# Designing a nanobody against HigB

A protein surface that mixes oily and charged side chains poses a chemical problem: a binder gains by covering the oily groups, but pays for each charge it takes out of water without offering a partner. Here the surface belongs to the mRNA interferase HigB from Shigella flexneri, and the binder is a nanobody. All structures and outcomes below are computed predictions, untested by experiment.

Target sequence: MHLITQKALKDAAEKYPQHKTELVALGNTIAKGYFKKPESLKAVFPSLDNFKYLDKHYVFNVGGNELRVVAMVFFESQKCYIREVMTHKEYDFFTAVHRTKGKK

Starting nanobody: QVQLVESGGGMVQPGGSLRLSCAASGFTSSDLGSSWVRRAPGKGPEWVSYISGPSNFILYADSVKGRFTISRDNAKNTLYLQMNSLKPEDTALYYCARLLKSDDSRIYWGQGTQVTVSS

Predicted starting complex, target first:
């Protein structure tokens, strides 16, 4: 799969050096593989979830759930865009503001 | 004493533009994530836009894509929303919401700034 916009992984590896090996391995595994459909990707990354707030977006857990890597994946064209690497706290904030309907 | 102050609201005709600001004070950094949320008359809150701390992950609600632009000036600790091609359905009270500290899960909200789009 063609891995595009790797800056987020590189920046995260610098910011969280204790997770650098896993972040690099994530990027390499995606880049070297062919993944026909989401189930193929989940077979390699069992913790993979849909990012239910955006079409074609998925979440990888890294560092025993400390980090969440948000990626946009196009299976037909075999392209993967790393959108953001979040801590679980940053991800929870994002989730909370998207569920603000009826809240404030 | 953490404060978020929205400004830049007002009345405009359909097709007009406004730029909202959300200035943060009472803390030294806000590099974790920021969002705009609006509440239209008689409706619950609606998420509008999100920008990540590094400003490299930006999202919009479908209803505002192509018309609104979120941005941030970290030096001024200020969040912006540029609103172009405004429609009557954009009429709402606009709030900023911010995650301000890595060791604090508290979401801070401003008081809101009113945007009214009518002919």
């Amino acid at each position: 799969m063609h891995l595009i916009t790797q800056k987020a992984l590189k920046d995260a590896a610098e910011k969280y050096p204790q997770h650098k090996t896993e972040l690099v391995a994530l990027g390499n595994t995606i880049a070297k593989g062919y993944f026909k459909k989401p189930e193929s990707l989940k077979a390699v990354f069992p913790s993979l979830d849909n990012f239910k707030y955006l079409d074609k977006h998925y979440v990888f857990n890294v560092g025993g759930n400390e980090l969440r890597v948000v990626a946009m994946v196009f299976f037909e064209s075999q392209k993967c865009y790393i959108r953001e690497v979040m801590t679980h706290k940053e991800y929870d904030f994002f989730t909370a503001v998207h569920r603000t309907k009826g809240k404030k | 004493q953490v404060q978020l102050v929205e400004s830049g609201g007002g009345m405009v005709q359909p097709g007009g533009s406004l730029r909202l600001s959300c200035a943060a004070s009472g803390f030294t950094s806000s590099d974790l994530g920021s969002s705009w949320v609006r509440r239209a008359p008689g409706k619950g809150p609606e998420w509008v836009s999100y920008i990540s701390g590094p400003s490299n992950f930006i999202l919009y609600a479908d209803s505002v894509k192509g018309r609104f632009t979120i941005s941030r000036d970290n030096a001024k600790n200020t969040l912006y929303l540029q609103m172009n091609s405004l429609k009557p359905e954009d009429t709402a009270l606009y709030y900023c919401a911010r995650l301000l500290k890595s060791d604090d899960s508290r979401i801070y909200w401003g008081q809101g700034t009113q945007v009214t789009v009518s002919s």

Residues are numbered sequentially along each chain, not by an antibody scheme. Mutations are always in the binder, whose variable loops are CDR1, CDR2 and CDR3.

## Ser35Trp, Phe57Lys and Asp103Tyr

Q: The starting design has no reliable placement on HigB, so its contacts are unknown. Would this variant, with a mutation in each CDR, bind less well?

A: Yes, it is predicted to bind less well. It also lacks a reliable placement, so no contacts explain the loss.

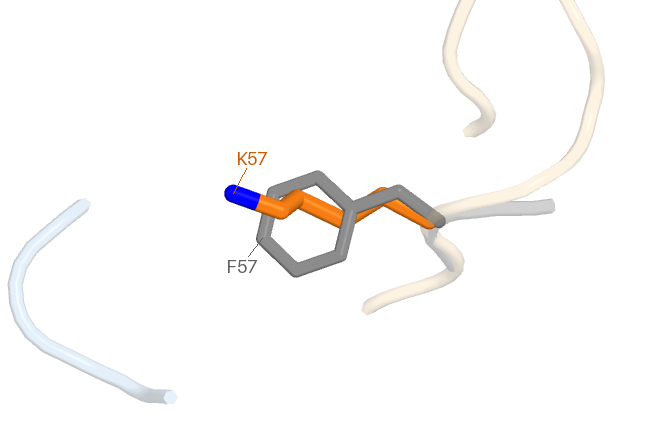
Phe57Lys, with the old binder overlaid on the new pose and no target residue near enough to draw; close-ups show old side chains in gray, new ones in orange and target residues in blue. Only one of the repeated predictions is pictured each time, with dashes for its possible hydrogen bonds; the discussion ignores those that don't recur across predictions.

## Leu32Asn

Q: Leu32 lies in CDR1, its partners unknown. Relative to the start, is the Leu32Asn variant a tighter or a looser binder?

A: Neither; predicted affinity is about the same. The pose remains uncertain, and the starting design stays.

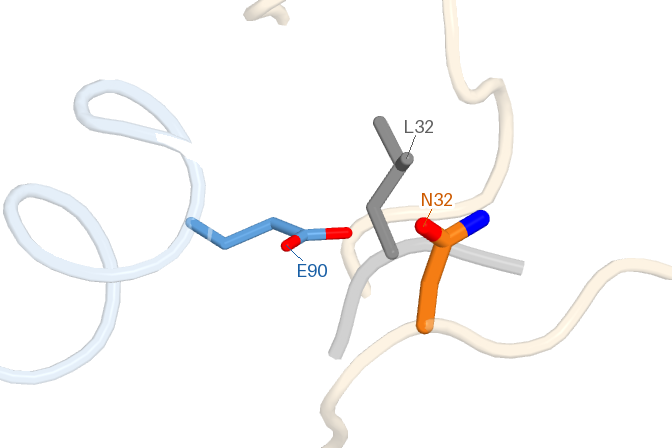
Leu32Asn, shown with target Glu90.

## Ser29Val, Pro54Gly and Ser55His

Q: Ser29 in CDR1 and Pro54 and Ser55 in CDR2 likewise have no assignable contacts. Does a variant with Ser29Val, Pro54Gly and Ser55His bind less well than the start?

A: No, it is predicted to bind far better, and becomes the best design so far. A credible pose emerges in which Gly54 grazes target Glu84, while Val29 and His55 make no lasting contact. Removing proline may let CDR2 reshape, but no single mutation can be credited.

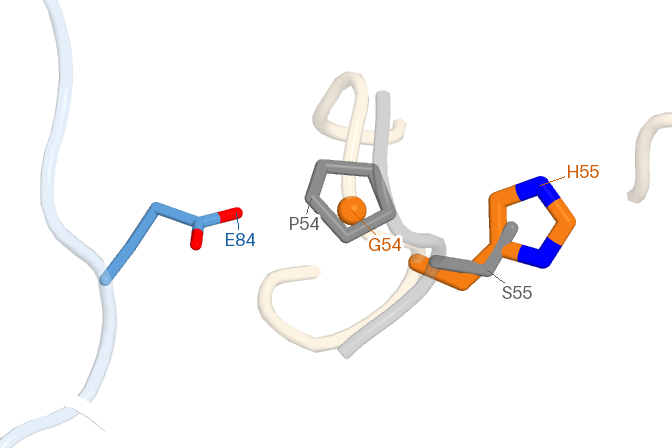
Pro54Gly and Ser55His, shown with target Glu84.

## Ser35Ile

Q: Ser35 in CDR1 rests against target Val97. Is the nanobody a worse binder after Ser35Ile?

A: Yes, modelled binding is worse, so serine stays. Ile35 reaches target Phe93 and Phe94 as well as Val97, but binder Tyr50 loses Phe93 and binder Trp47 trades Val97 for Phe94. The new packing may come at its neighbours' expense.

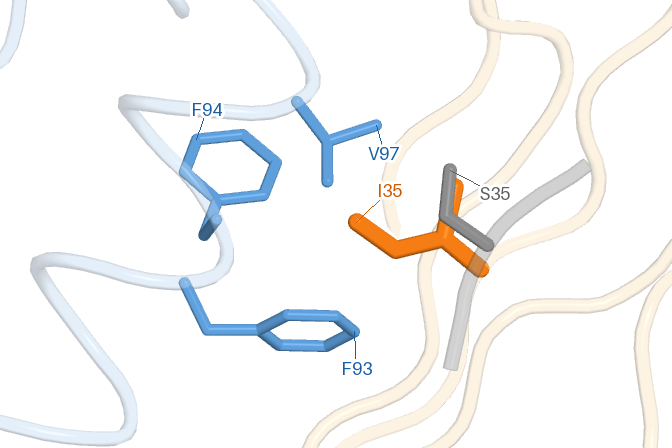
Ser35Ile, shown with target Phe93, Phe94 and Val97.

## Asn56Gly

Q: Asn56 in CDR2 only brushes target Arg83 and Glu84. Would the Asn56Gly variant bind less well than the best design so far?

A: No, it is expected to bind far better, and the mutation is carried forward. Gly56 itself hardly meets the target, but binder His55 now packs against target Ala8 and Asp11 and hydrogen-bonds to the latter, although binder Phe57 loses target Met86. Glycine allows unusual backbone angles, which probably help its neighbour into place.

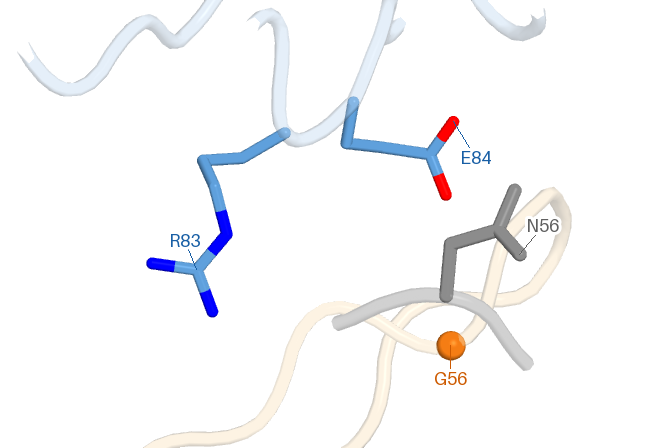
Asn56Gly, shown with target Arg83 and Glu84.

## Ser35Val, Tyr50Asp and Phe57Glu

Q: Ser35 touches target Val97. In CDR2, Tyr50 covers target Met86, Phe93 and Phe94, while Phe57 nestles among target Phe51, Leu54, His57, Val70, Arg83 and Glu84. Is binding tighter or looser with Ser35Val, Tyr50Asp and Phe57Glu?

A: Far looser in the prediction, with no dependable pose left. Carboxylates are plausibly poor substitutes for rings on these largely oily patches, though the mutations' separate effects are unknown.

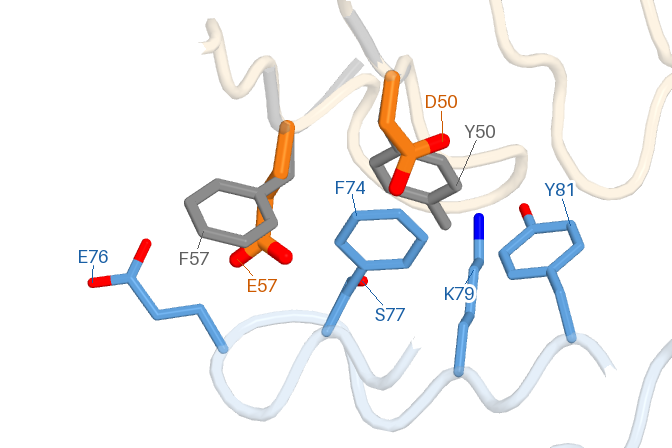
Phe57Glu and Tyr50Asp, with the old binder overlaid on the new pose, alongside target Phe74, Glu76, Ser77, Lys79 and Tyr81.

## Leu32Asn, Ser35Phe and Ile107Val

Q: Binder Leu32, Ser35 and Ile107 (in CDR3) lie against target Glu90, Val97 and Phe93, respectively. Does a variant with Leu32Asn, Ser35Phe and Ile107Val bind less well?

A: No, computed binding is about equal, and the variant is not kept. Asn32 lets go of the target, Phe35 meets target Phe93 and Phe94, and Val107 retains Phe93, which binder Tyr50 loses. New hydrogen bonds from the CDR1 backbone to target Lys15 and Glu90 may offset the losses. Bulk at position 35 thus seems tolerable in some combinations.

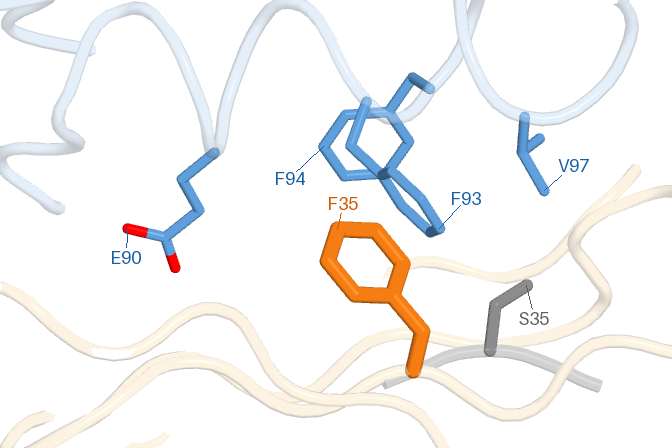
Ser35Phe, shown with target Glu90, Phe93, Phe94 and Val97.

## Ser34Trp

Q: Ser34 in CDR1 just reaches target Phe93. Is the nanobody a worse binder after Ser34Trp?

A: Yes, it is predicted to be far worse. Despite its size, Trp34 still only grazes Phe93. Some backbone hydrogen bonds appear elsewhere, but binder Pro45, Trp47 and Phe57 lose target Thr100, Val97 and Glu84, respectively. The large ring may shift the interface without adding useful packing.

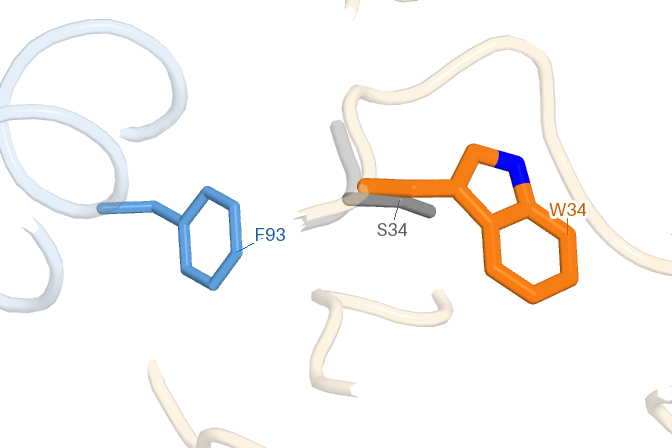
Ser34Trp, shown with target Phe93.

## Ser34Trp, Tyr50Arg and Ser105Asp

Q: Ser34 skims target Phe93, Tyr50 covers target Met86, Phe93 and Phe94, and Ser105 in CDR3 leans on target Lys89. Would a variant with Ser34Trp, Tyr50Arg and Ser105Asp bind less well?

A: Yes, far less well as modelled, and its placement becomes uncertain. Arginine probably suits the oily patch poorly, but Ser34Trp is already damaging alone, so the other mutations cannot be judged separately.

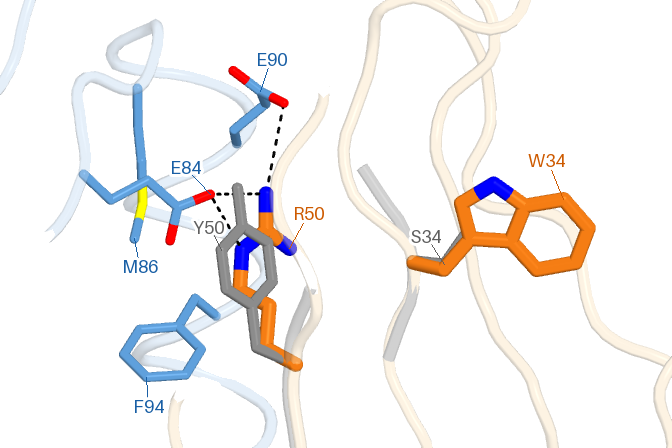
Tyr50Arg and Ser34Trp, with the old binder overlaid on the new pose, alongside target Glu84, Met86, Glu90 and Phe94.

## Lys101Arg

Q: Binder Lys101, in CDR3, has no consistent target partner. Relative to the best design so far, is the Lys101Arg variant tighter or looser?

A: Neither; predicted affinity roughly matches, and lysine stays. Arg101 brushes target Lys89 and the backbone of binder Asp104 hydrogen-bonds to it, while binder Leu32 loses target Glu90. Exchanging similar charges at the interface's edge probably matters little.

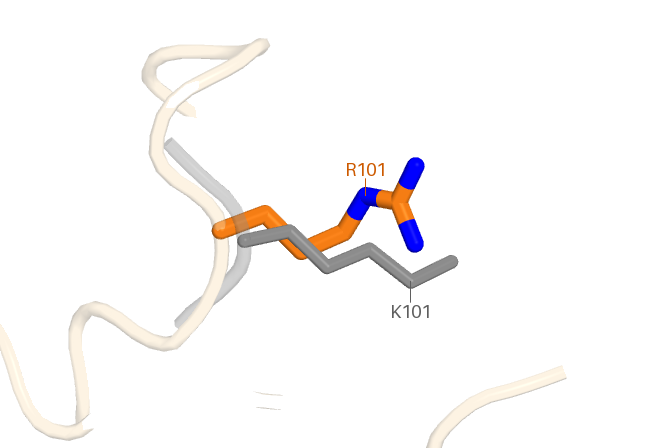
Lys101Arg, with no target residue near enough to draw.

## Ser52Arg

Q: Ser52 in CDR2 sits against target Glu84 and hydrogen-bonds to it. Does the Ser52Arg variant bind less well?

A: Yes, predicted binding is far weaker. Arg52 forms salt bridges with target Glu84 and Glu90, but also approaches the positive charge of target Lys15, and binder Ser35 and Trp47 lose target Val97. Repulsion and the rearrangement needed to fit a long side chain likely outweigh the salt bridges.

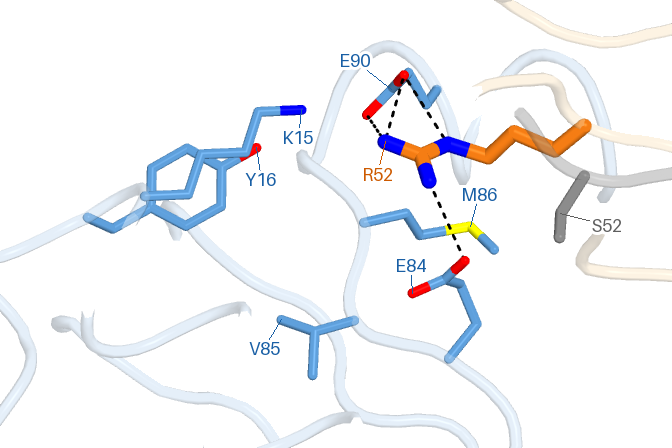
Ser52Arg, shown with target Lys15, Tyr16, Glu84, Val85, Met86 and Glu90.

## Ser105Thr

Q: Ser105 packs against target Lys89. Is the nanobody a worse binder after Ser105Thr?

A: Yes, though only slightly in the prediction. Thr105 makes just a glancing contact with Lys89, and binder Arg39, in the framework, comes near the similarly charged target Lys101. The added methyl group may nudge the nanobody into a less comfortable position.

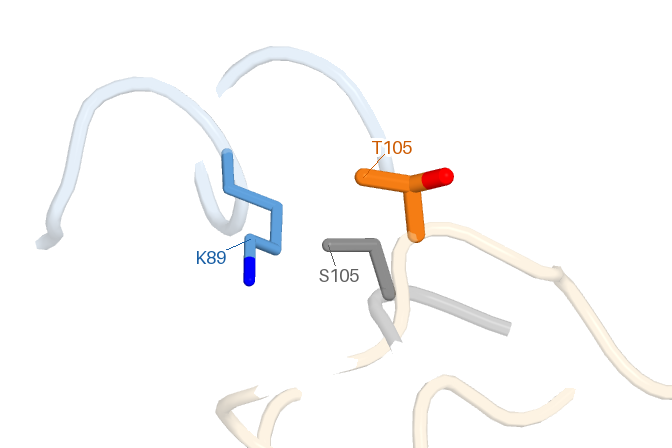
Ser105Thr, shown with target Lys89.

## Gly54His

Q: In the best design so far, Gly54 hydrogen-bonds through its backbone to target Glu84. Would the Gly54His variant bind less well?

A: No, it is predicted to bind slightly better, and is kept. His54 preserves the backbone bond, packs against target Lys15, Glu84 and Glu90, and hydrogen-bonds to Glu90. Histidine can donate a hydrogen bond while uncharged, which may suit this patch of mixed charges.

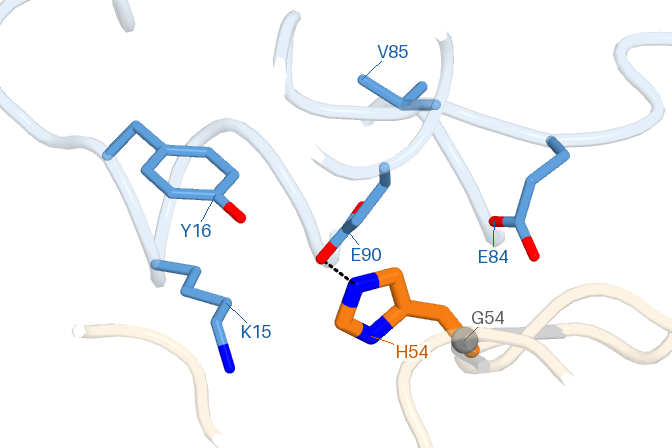
Gly54His, shown with target Lys15, Tyr16, Glu84, Val85 and Glu90.

## Gly33Ala, His55Asn and Phe57Leu

Q: Gly33 in CDR1 grazes target Phe93. His55 touches target Ala8 and hydrogen-bonds to target Asp11 and Glu84, while Phe57 contacts target Phe51, Leu54, His57, Val70 and Arg83. Is binding tighter or looser with Gly33Ala, His55Asn and Phe57Leu?

A: Far looser, as computed. Ala33 packs against target Phe93. Asn55 bonds to the backbone of target Arg83 but gives up Ala8 and Asp11, and Leu57 no longer reaches target Leu54, His57 or Val70. The CDR2 losses are a likely cause, although no mutation is isolated.

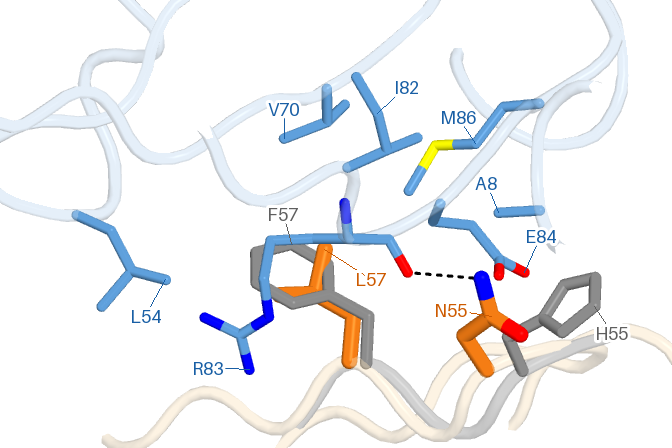
Phe57Leu and His55Asn, shown with target Ala8, Leu54, Val70, Ile82, Arg83, Glu84 and Met86.

## The final design

The best design overall is the Gly54His variant. It differs from the start by Ser29Val, Pro54His, Ser55His and Asn56Gly, and is predicted to bind far better, with a confidently modelled interface.

Final sequence: QVQLVESGGGMVQPGGSLRLSCAASGFTVSDLGSSWVRRAPGKGPEWVSYISGHHGFILYADSVKGRFTISRDNAKNTLYLQMNSLKPEDTALYYCARLLKSDDSRIYWGQGTQVTVSS

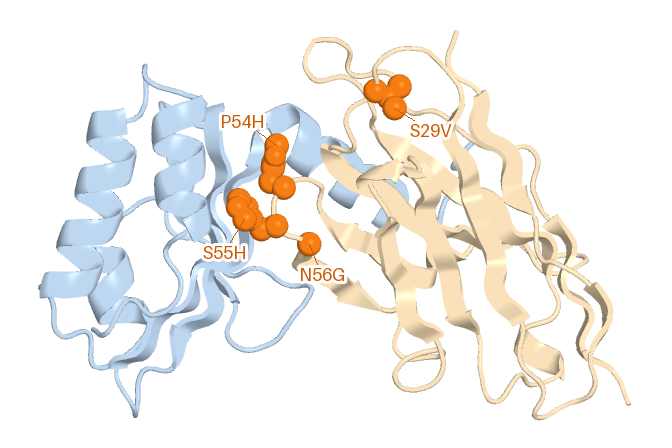
The final complex, with the target pale blue, the binder pale orange and side chains that differ from the start as orange spheres.

## What HigB wants from a binder

The predictions favor a CDR2 that meets the target's charges with hydrogen bonds. A small Ser52 engages target Glu84, His54 reaches target Glu90, and His55 engages target Asp11 and Glu84. Gly56 gives the clearest gain from a single mutation, apparently by letting the loop settle.

On the oily patches, they favor keeping aromatic and aliphatic side chains. Binder Tyr50 covers target Met86, Phe93 and Phe94, and binder Phe57 and Leu59 cover target Phe51 and Leu54. Binder Trp47 and Ser35 rest on target Val97, while binder Ala97, Leu99 and Ile107 gather around target Phe93. Of these positions, only 35 is varied alone, so the others' importance is inferred.

The predictions argue against tryptophan at binder position 34, isoleucine at 35, arginine at 52 and, less certainly, charges at 50 and 57. They favor new contacts that leave the existing packing largely in place.